# Shaping an antibody interface against PilP

The target is the pilus assembly protein PilP from Rhodobacterales, or possibly one domain of it. The site is a surface of strands and adjoining loops that mixes charged and hydrophobic side chains, and the binder is an antibody Fv.

Target sequence: MPKTPADIATDRNALKSGETALLGTVTRPDTRIALVRHPSGRISRLSLGDRLDGNTVTAIGDGELHLTRNGKTTTLSLPKG

Starting design: VH: EVQLVQSGAEVKKPGASVKVSCKASGYDFDEYAIYWVRQAPGQGLEWIGEIIIIIDKTNFNEKFKSRATLTVDTSTSTAYLELSSLRSEDTAVYYCARDPRTGYWGQGTLVTVSS VL: DIQMTQSPSSLSASVGDRVTITCKASQNIYSRLAWFQQKPGKAPKGLIRSASVLASGVPSRFSGSGSGTDFTLTISSLQPEDFATYYCQQYYSTPYTFGQGTKVEIK

Predicted structure:
Amino acid sequence: MPKTPADIATDRNALKSGETALLGTVTRPDTRIALVRHPSGRISRLSLGDRLDGNTVTAIGDGELHLTRNGKTTTLSLPKG
Amino acid sequence: EVQLVQSGAEVKKPGASVKVSCKASGYDFDEYAIYWVRQAPGQGLEWIGEIIIIIDKTNFNEKFKSRATLTVDTSTSTAYLELSSLRSEDTAVYYCARDPRTGYWGQGTLVTVSS
Amino acid sequence: DIQMTQSPSSLSASVGDRVTITCKASQNIYSRLAWFQQKPGKAPKGLIRSASVLASGVPSRFSGSGSGTDFTLTISSLQPEDFATYYCQQYYSTPYTFGQGTKVEIK
């Protein structure tokens, strides 16, 4: 899928609107992975330093994913249930 | 191309179990959840549950949680719904779907529960 | 569970009419809403995701709008092939509930 300025802006809005969702985390001493579901439904694995919707993954905690873009932090948490 | 092909129609007696298969092709099987939805004759759509394959996690509509089991066989890219303790109210077409936002659905499997 | 209420339950319209179907969620679902079309004897077909994003191959006469709790599916000029039942579905929180459906009949 080609990326345009509108596509990039839509990706950032997906985080704010909750369309990108955290599904789970692995937080072992030697492994930190977050699993996310994208607006398209696709599920991907993220590690520290990976990109998500224009943000960089800066920390992966138990049930939490911390993302940073231009010094601003966004936190995704597991949905209730 | 993405395809979801379901097993054939079933006729069951009350109290029995049914297991419906859904074979996926045309994409990387663990990248999307598989949803199960049913539709009783003349009625609307009812979400049964999903299996998030990559973490082997299931989420159920509470109505079905005690009687439904969702499994996958990743070696054959096949998802399964098993529904036990069948009643006449379970007569429906059962669909598998890859995440509803992508719009790929199986052809449906009619399960008829009658004495 | 999040309740999804569609209006109307059924309608009759003529070819060329503008048809509007609404869907109301019992709580904020942001834009995590899909619309489906189902013809008799067929599996549902995805029309719209994220409240407003058309699926590939869906005619441009279909559009979706709304966010939060109030959503609308619009068919700008109804065609004979649009005779079907339409469902909304929220995918914000499990169980991912459907509206009760809206049957569109062509006069």

The target's strands contribute L23, L35, R37, G41, R42, I43 and R45 to the site, and its loops contribute G18, E19, P39 and S40. Binder residues always carry the label VH or VL, while unlabelled residues belong to the target. Numbering runs sequentially along each chain and follows no antibody scheme.

All structures here are computed, and each effect on binding is estimated from the modelled interface rather than measured. Each variant makes one mutation in the running best, which at first is the starting design.

## VH CDR-H1 and CDR-H2 along the strands

Q: VH I55, in CDR-H2, rests against the target's L35. What does VH I55M do?

A: Predicted affinity rises, and this variant becomes the running best. The methionine keeps the contact with L35 and also reaches L23. Its longer, unbranched side chain probably covers this hydrophobic patch more fully than isoleucine can.

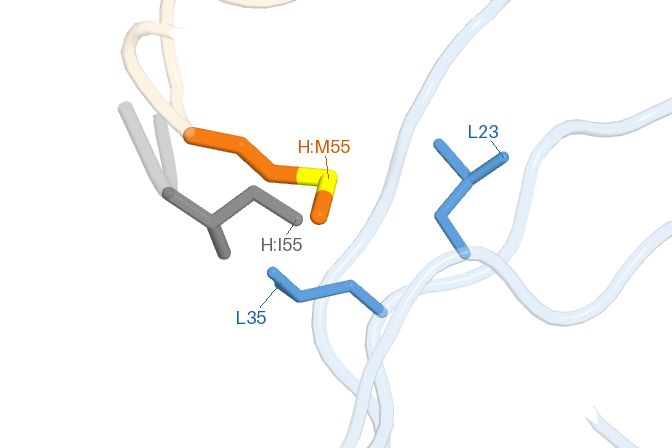
VH I55M beside target L23 and L35, with the old side chain in gray, the new one in orange and target residues in blue. Here and below, any dashes link polar atoms that lie close in one sampled model; the description keeps to bonds found in a majority of the models.

Q: VH Y32, in CDR-H1, lies against G41 and R42. How does VH Y32R fare?

A: It is a poorer predicted binder, so the tyrosine stays. The arginine still touches R42 and makes a hydrogen bond to the backbone of S40, but it no longer covers G41. Glycine leaves the backbone exposed, and a flat aromatic ring may fit that surface better than a flexible, charged chain.

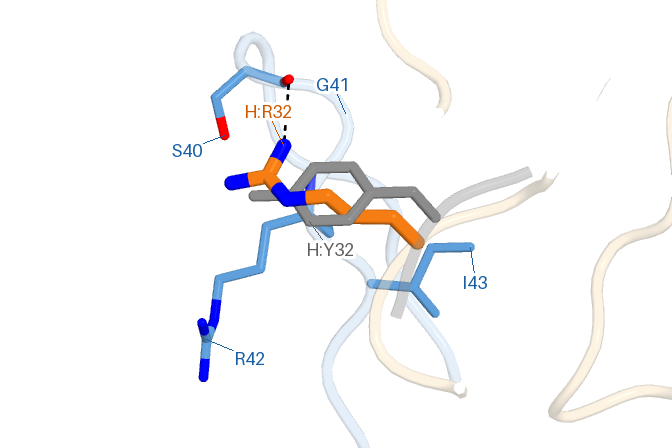
VH Y32R with target S40, G41, R42 and I43.

Q: VH E50, in CDR-H2, forms a salt bridge with R37. What follows from VH E50N?

A: The modelled interface improves, and the mutation joins VH I55M in the running best. The asparagine has no lasting contact with the target, and the framework residue VL R49 loses its contact with S40, so the contacts do not explain the gain. One possibility is that partly burying the glutamate costs more than its salt bridge returns.

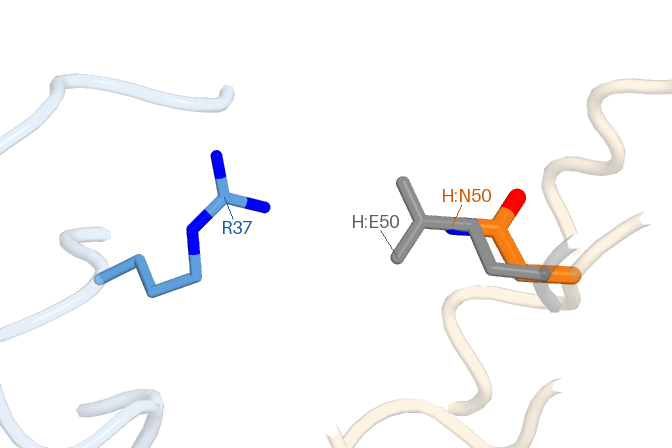
VH E50N and target R37.

Q: In the running best, VH I54 of CDR-H2 sits against L35 and R45. What happens with VH I54E?

A: Predicted affinity falls, and the isoleucine is retained. The glutamate touches the same residues and adds a salt bridge with R45. A likely cost is that its charge loses access to water beside the hydrophobic L35, a penalty that the new ion pair may not repay.

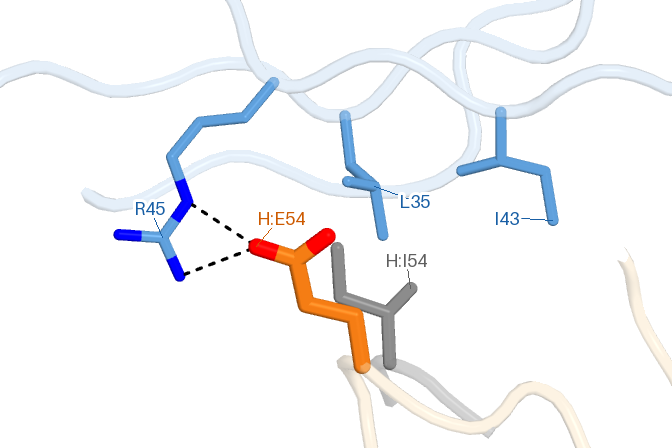
VH I54E among target L35, I43 and R45.

## The CDR-L1 and CDR-H1 contacts

Q: VL R32, in CDR-L1, hydrogen-bonds to the backbone of G18 and leans on E19. What is the effect of VL R32K?

A: The mutation is predicted to destabilize the complex and is dropped. The lysine only grazes G18 and E19, and the hydrogen bond is gone. Since both side chains are positive, the difference probably lies in arginine's longer reach and its broad, hydrogen-bonding guanidinium group.

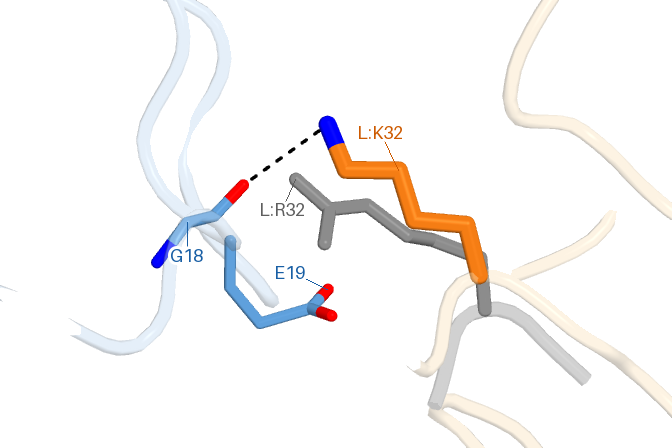
VL R32K next to target G18 and E19.

Q: VH E31, in CDR-H1, lies along R42 and forms a salt bridge with it, while its backbone hydrogen-bonds to that of I43. How does VH E31Y compare?

A: The modelled interface deteriorates, leaving the running best as it is. The tyrosine keeps the backbone bond and the packing against R42, but cannot form the salt bridge. The binder shifts, with VH D28 now pairing with R42 and VH I54 leaving L35. Either the missing charge or the disturbed hydrophobic contact could be responsible.

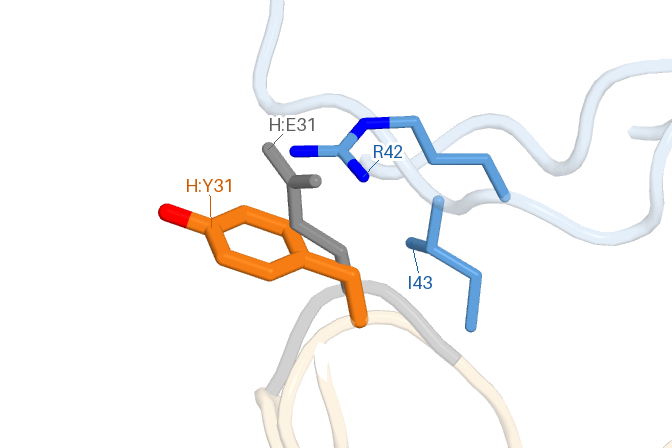
VH E31Y with target R42 and I43.

## VL CDR-L3 and CDR-L2

Q: VL Y96, in CDR-L3, makes only glancing contact with R37. What does VL Y96L bring?

A: Predicted affinity is about the same, and the mutation is not carried forward. The leucine makes no consistent contact with the target, while VL R49 regains its contact with S40. This position seems peripheral enough to accept either side chain.

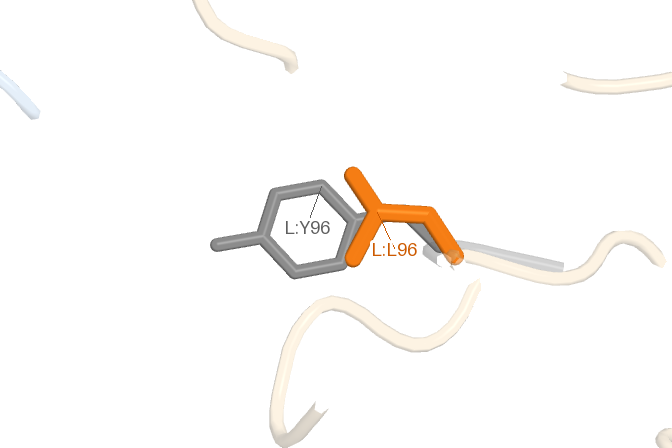
VL Y96L, with the old binder laid onto the new pose and no target residue near enough to draw.

Q: VL S50, in CDR-L2, makes a hydrogen bond to E19. How does the complex respond to VL S50P?

A: This variant is a poorer predicted binder and is set aside. The proline merely brushes E19, although VL R32 gains a salt bridge to that residue. Proline has neither a hydroxyl nor a backbone NH to donate, so the lost hydrogen bond is a plausible cause.

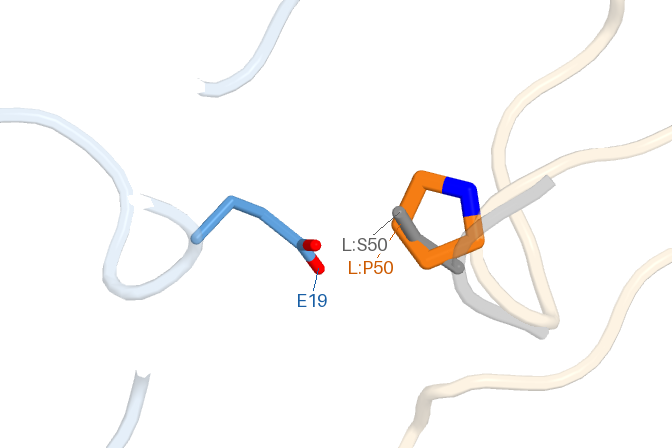
VL S50P near target E19, with the old binder laid onto the new pose.

## VH CDR-H3 and CDR-H1 around R37 to R42

Q: VH R101, in CDR-H3, contacts R37, S40 and G41, which puts its positive charge close to that of R37. What happens with VH R101W?

A: Predicted affinity falls, so the arginine remains. The tryptophan lies against R37 but gives up S40 and G41. The binder also moves: VH I52 meets L23 as VH M55 leaves it, VH I54 reaches I43, and VL R32 brings its own positive charge near R37. Losing the fit over S40 and G41 may outweigh any relief from repulsion.

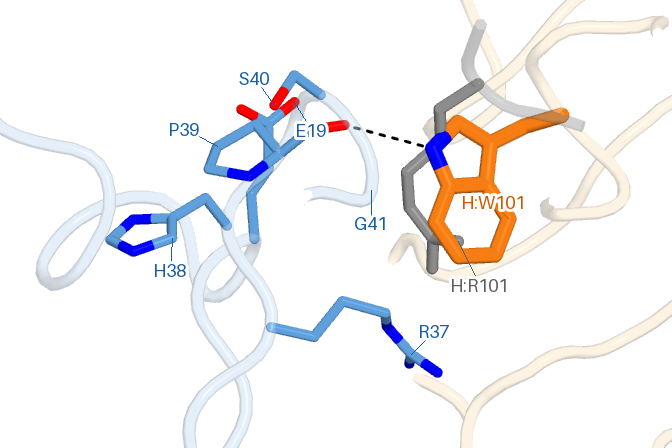
VH R101W with target E19 and the stretch from R37 to G41.

Q: VH P100, also in CDR-H3, has no persistent contact with the target. What does VH P100S do?

A: It is predicted to stabilize the complex, and the running best now carries it along with VH E50N and VH I55M. The serine touches S40 only lightly, and VL R49 settles against S40 again. These small changes explain little by themselves. Removing proline's backbone constraint may let the loop sit more comfortably on the target.

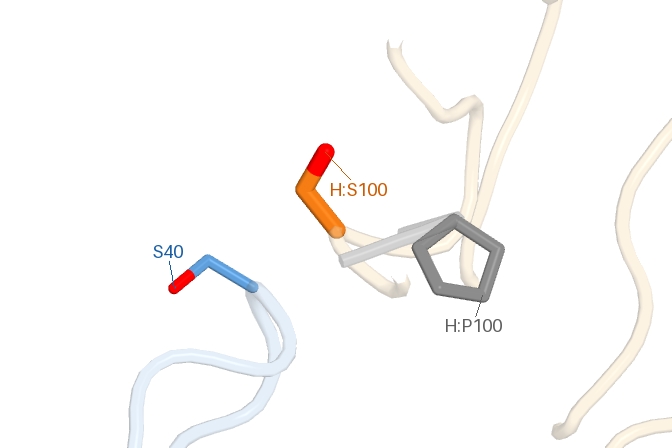
VH P100S beside target S40.

Q: Its CDR-H3 neighbour VH D99 now just skims R37, S40 and G41. What comes of VH D99K?

A: The modelled interface deteriorates sharply, and the aspartate is kept. The lysine has only a faint contact with S40, and VH R101 comes away from S40 and G41. Elsewhere, VL R49 gains contact with P39 and VL Y91 packs against E19. The aspartate probably offsets the positive charge of R37 and VH R101, whereas lysine adds to it and may unsettle the loop.

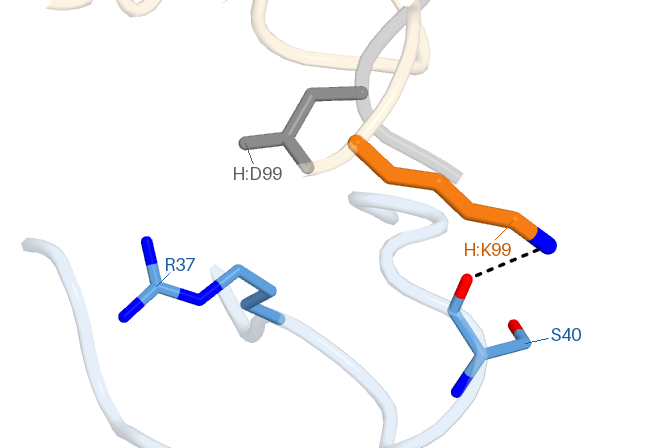
VH D99K with target R37 and S40.

Q: In CDR-H1, VH Y32 still covers G41 and R42. How does VH Y32V fare?

A: It is a far poorer predicted binder and is not kept. The valine scarcely reaches either residue, though VL Y91 gains packing against E19. Valine is probably too short to replace the ring. Both arginine and valine weaken the contact with G41, which suggests that covering this spot is an important part of the tyrosine's role.

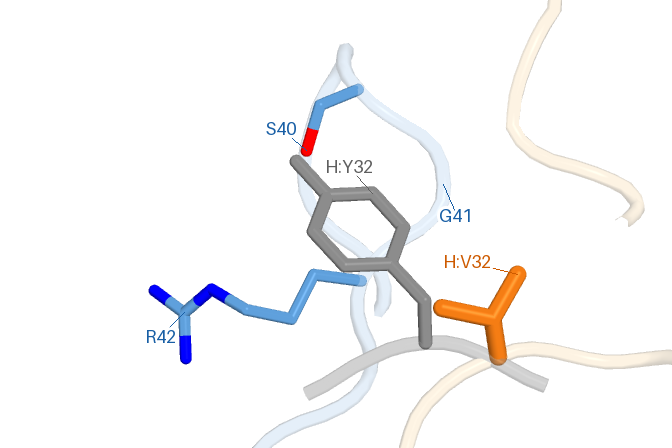
VH Y32V facing target S40, G41 and R42.

## VL CDR-L2 at E19

Q: With VH P100S in the running best, VL S50 still hydrogen-bonds to E19. What does VL S50P do in this background?

A: Predicted affinity falls steeply, and the serine stays. The proline now presses against E19, again without a hydrogen bond. VH R101 gains a backbone-to-backbone bond with S40 and moves away from the charge of R37, but loses G41. The salt bridge between VH D30 and R45 also disappears. Packing seems a poor substitute for the serine's hydrogen bond, and the losses in VH may add to the cost.

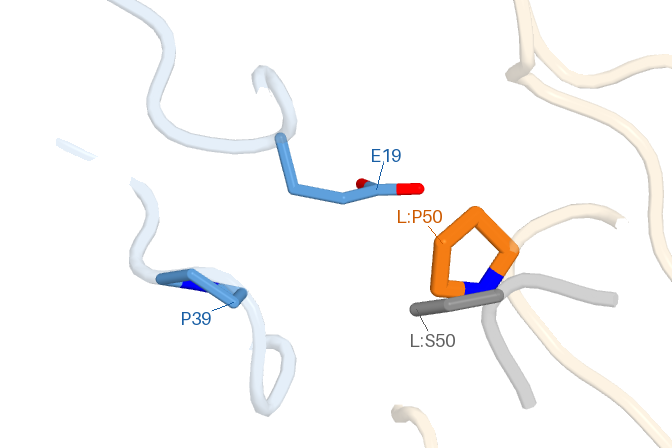
VL S50P with target E19 and P39.

Q: Starting from the same serine and its hydrogen bond to E19, what is the result of VL S50L?

A: The mutation is predicted to destabilize the complex greatly, so it is discarded. The leucine and VL Y91 pack against E19, VL R49 leaves S40 for a salt bridge with E19, and VH R101 loses S40 and G41. Leucine does not restrict the backbone as proline does, so their shared problem is probably the replacement of a small hydrogen-bond donor with a nonpolar group beside a carboxylate.

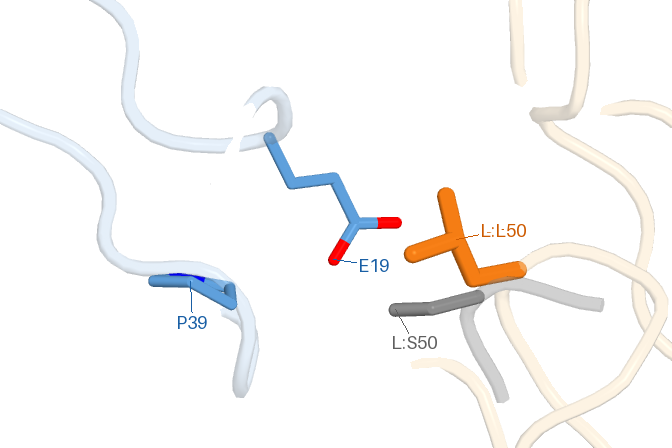
VL S50L alongside target E19 and P39.

## VH CDR-H3 over S40 and G41

Q: In the running best, VH R101 rests on S40 and G41, with its charge still near R37. How does VH R101Y compare?

A: The variant is a much poorer predicted binder, and the running best is unchanged. The tyrosine hydrogen-bonds to R37 and lies against R37 and G41, but not S40. VL R49 trades S40 for a hydrogen bond to the backbone of P39, VL R32 stops packing against E19, and VH D30 loses its salt bridge with R45. The local gain at R37 appears to come at the expense of the wider fit.

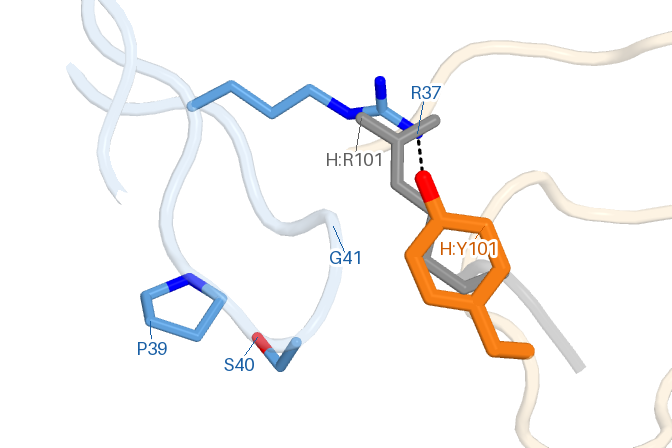
VH R101Y with target R37, P39, S40 and G41.

Q: VH R101D reverses the charge of that same arginine, which lies over S40 and G41 and close to R37. What happens?

A: The modelled interface deteriorates severely, and the arginine is again retained. The aspartate touches S40 and makes a backbone-to-backbone hydrogen bond with it, but neither covers G41 nor pairs with R37. The binder repositions, so that VL R32 bonds to the backbones of E19 and T20 and approaches the like charge of R37. Meanwhile VH D30 parts from R45, VH M55 from L23 and VL R49 from S40. None of the replacements spans both S40 and G41, so arginine's shape may matter more than its awkward charge.

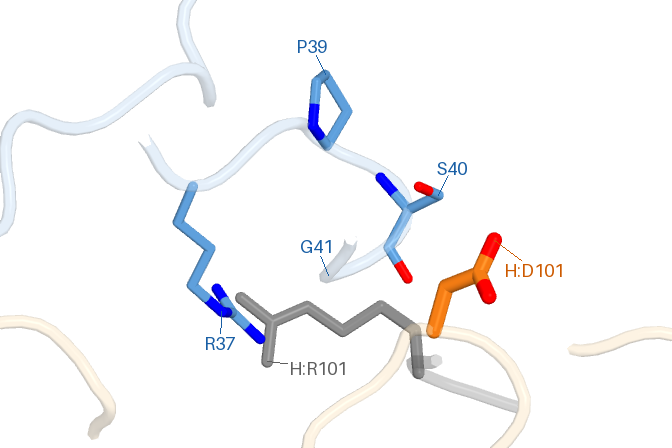
VH R101D among target R37, P39, S40 and G41.

## VL CDR-L3 at E19

Q: VL Y91, in CDR-L3, makes a hydrogen bond to E19. What does VL Y91W do?

A: Predicted affinity falls, and the mutation is not adopted. The tryptophan lies against E19 without hydrogen-bonding to it. Its larger ring preserves contact, but presumably cannot place a donor where the tyrosine's hydroxyl sits.

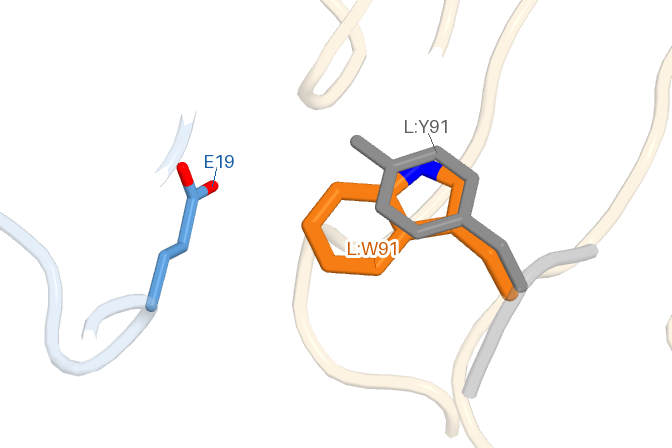
VL Y91W beside target E19.

Q: With VL Y91 and its hydrogen bond to E19 again the starting point, what follows from VL Y91R?

A: It is predicted to destabilize the complex markedly, so the tyrosine stays. Despite having the opposite charge to E19, the arginine finds no stable partner on the target. The binder shifts, VL R49 moves from S40 to P39, and VH R101 loses G41. The tyrosine's ring probably holds its donor in position and supports nearby residues in a way that a flexible chain cannot.

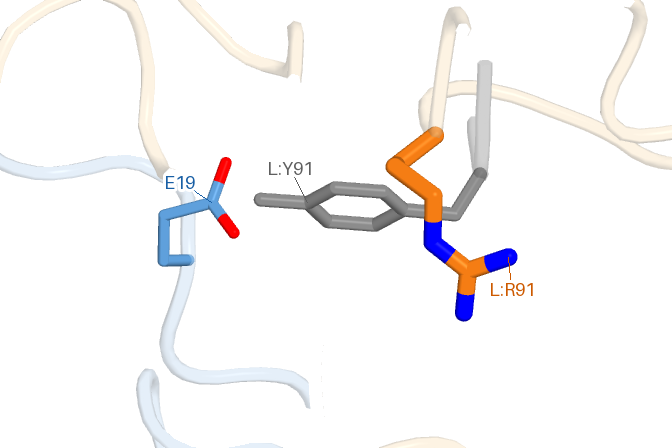
VL Y91R and target E19.

## The interface as a whole

The overall best design carries VH E50N, VH I55M and VH P100S, with VL unchanged. It is a far better predicted binder than the starting design, although confidence in its modelled interface is only moderate.

Final design: VH: EVQLVQSGAEVKKPGASVKVSCKASGYDFDEYAIYWVRQAPGQGLEWIGNIIIIMDKTNFNEKFKSRATLTVDTSTSTAYLELSSLRSEDTAVYYCARDSRTGYWGQGTLVTVSS VL: DIQMTQSPSSLSASVGDRVTITCKASQNIYSRLAWFQQKPGKAPKGLIRSASVLASGVPSRFSGSGSGTDFTLTISSLQPEDFATYYCQQYYSTPYTFGQGTKVEIK

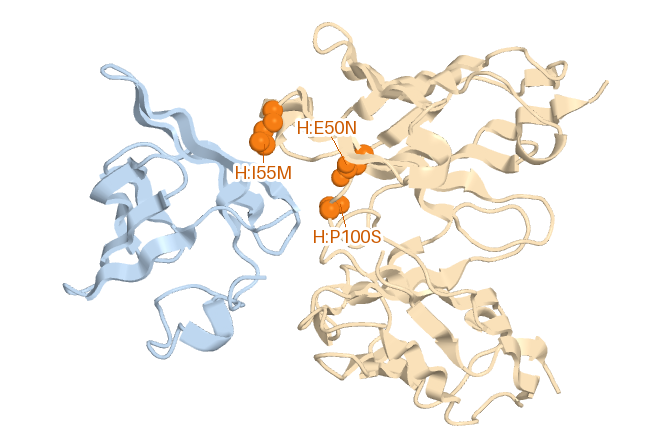
The whole final complex, with the target in pale blue, the binder in pale orange and the side chains that differ from the start as orange spheres.

On the target's strands, the predictions favor hydrophobic side chains over the leucine patch, with VH M55 spanning L23 and L35 and VH I54 lying against L35 and R45. Acidic residues sit by the nearby arginines: VH D30 pairs with R45, and VH E31 lies along R42 while bonding to the backbone of I43.

Around S40 and G41, they favor the aromatic ring of VH Y32 and the long arginine of VH R101, with VL R49 also touching S40. Residues with little direct contact matter too. The models prefer aspartate to lysine at VH 99, serine to proline at VH 100, and asparagine to glutamate at VH 50.

At G18 and E19, they favor well-placed hydrogen-bond donors: VL R32 for the backbone of G18, and the hydroxyl-bearing VL S50 and VL Y91 for E19.

The predictions argue against trading those hydrogen bonds for packing, uncovering G41, placing a charge against L35, or adding positive charge at VH 99. They also give little support to choosing a residue by charge pairing alone, since on this target a side chain's shape and placement appear to count for at least as much.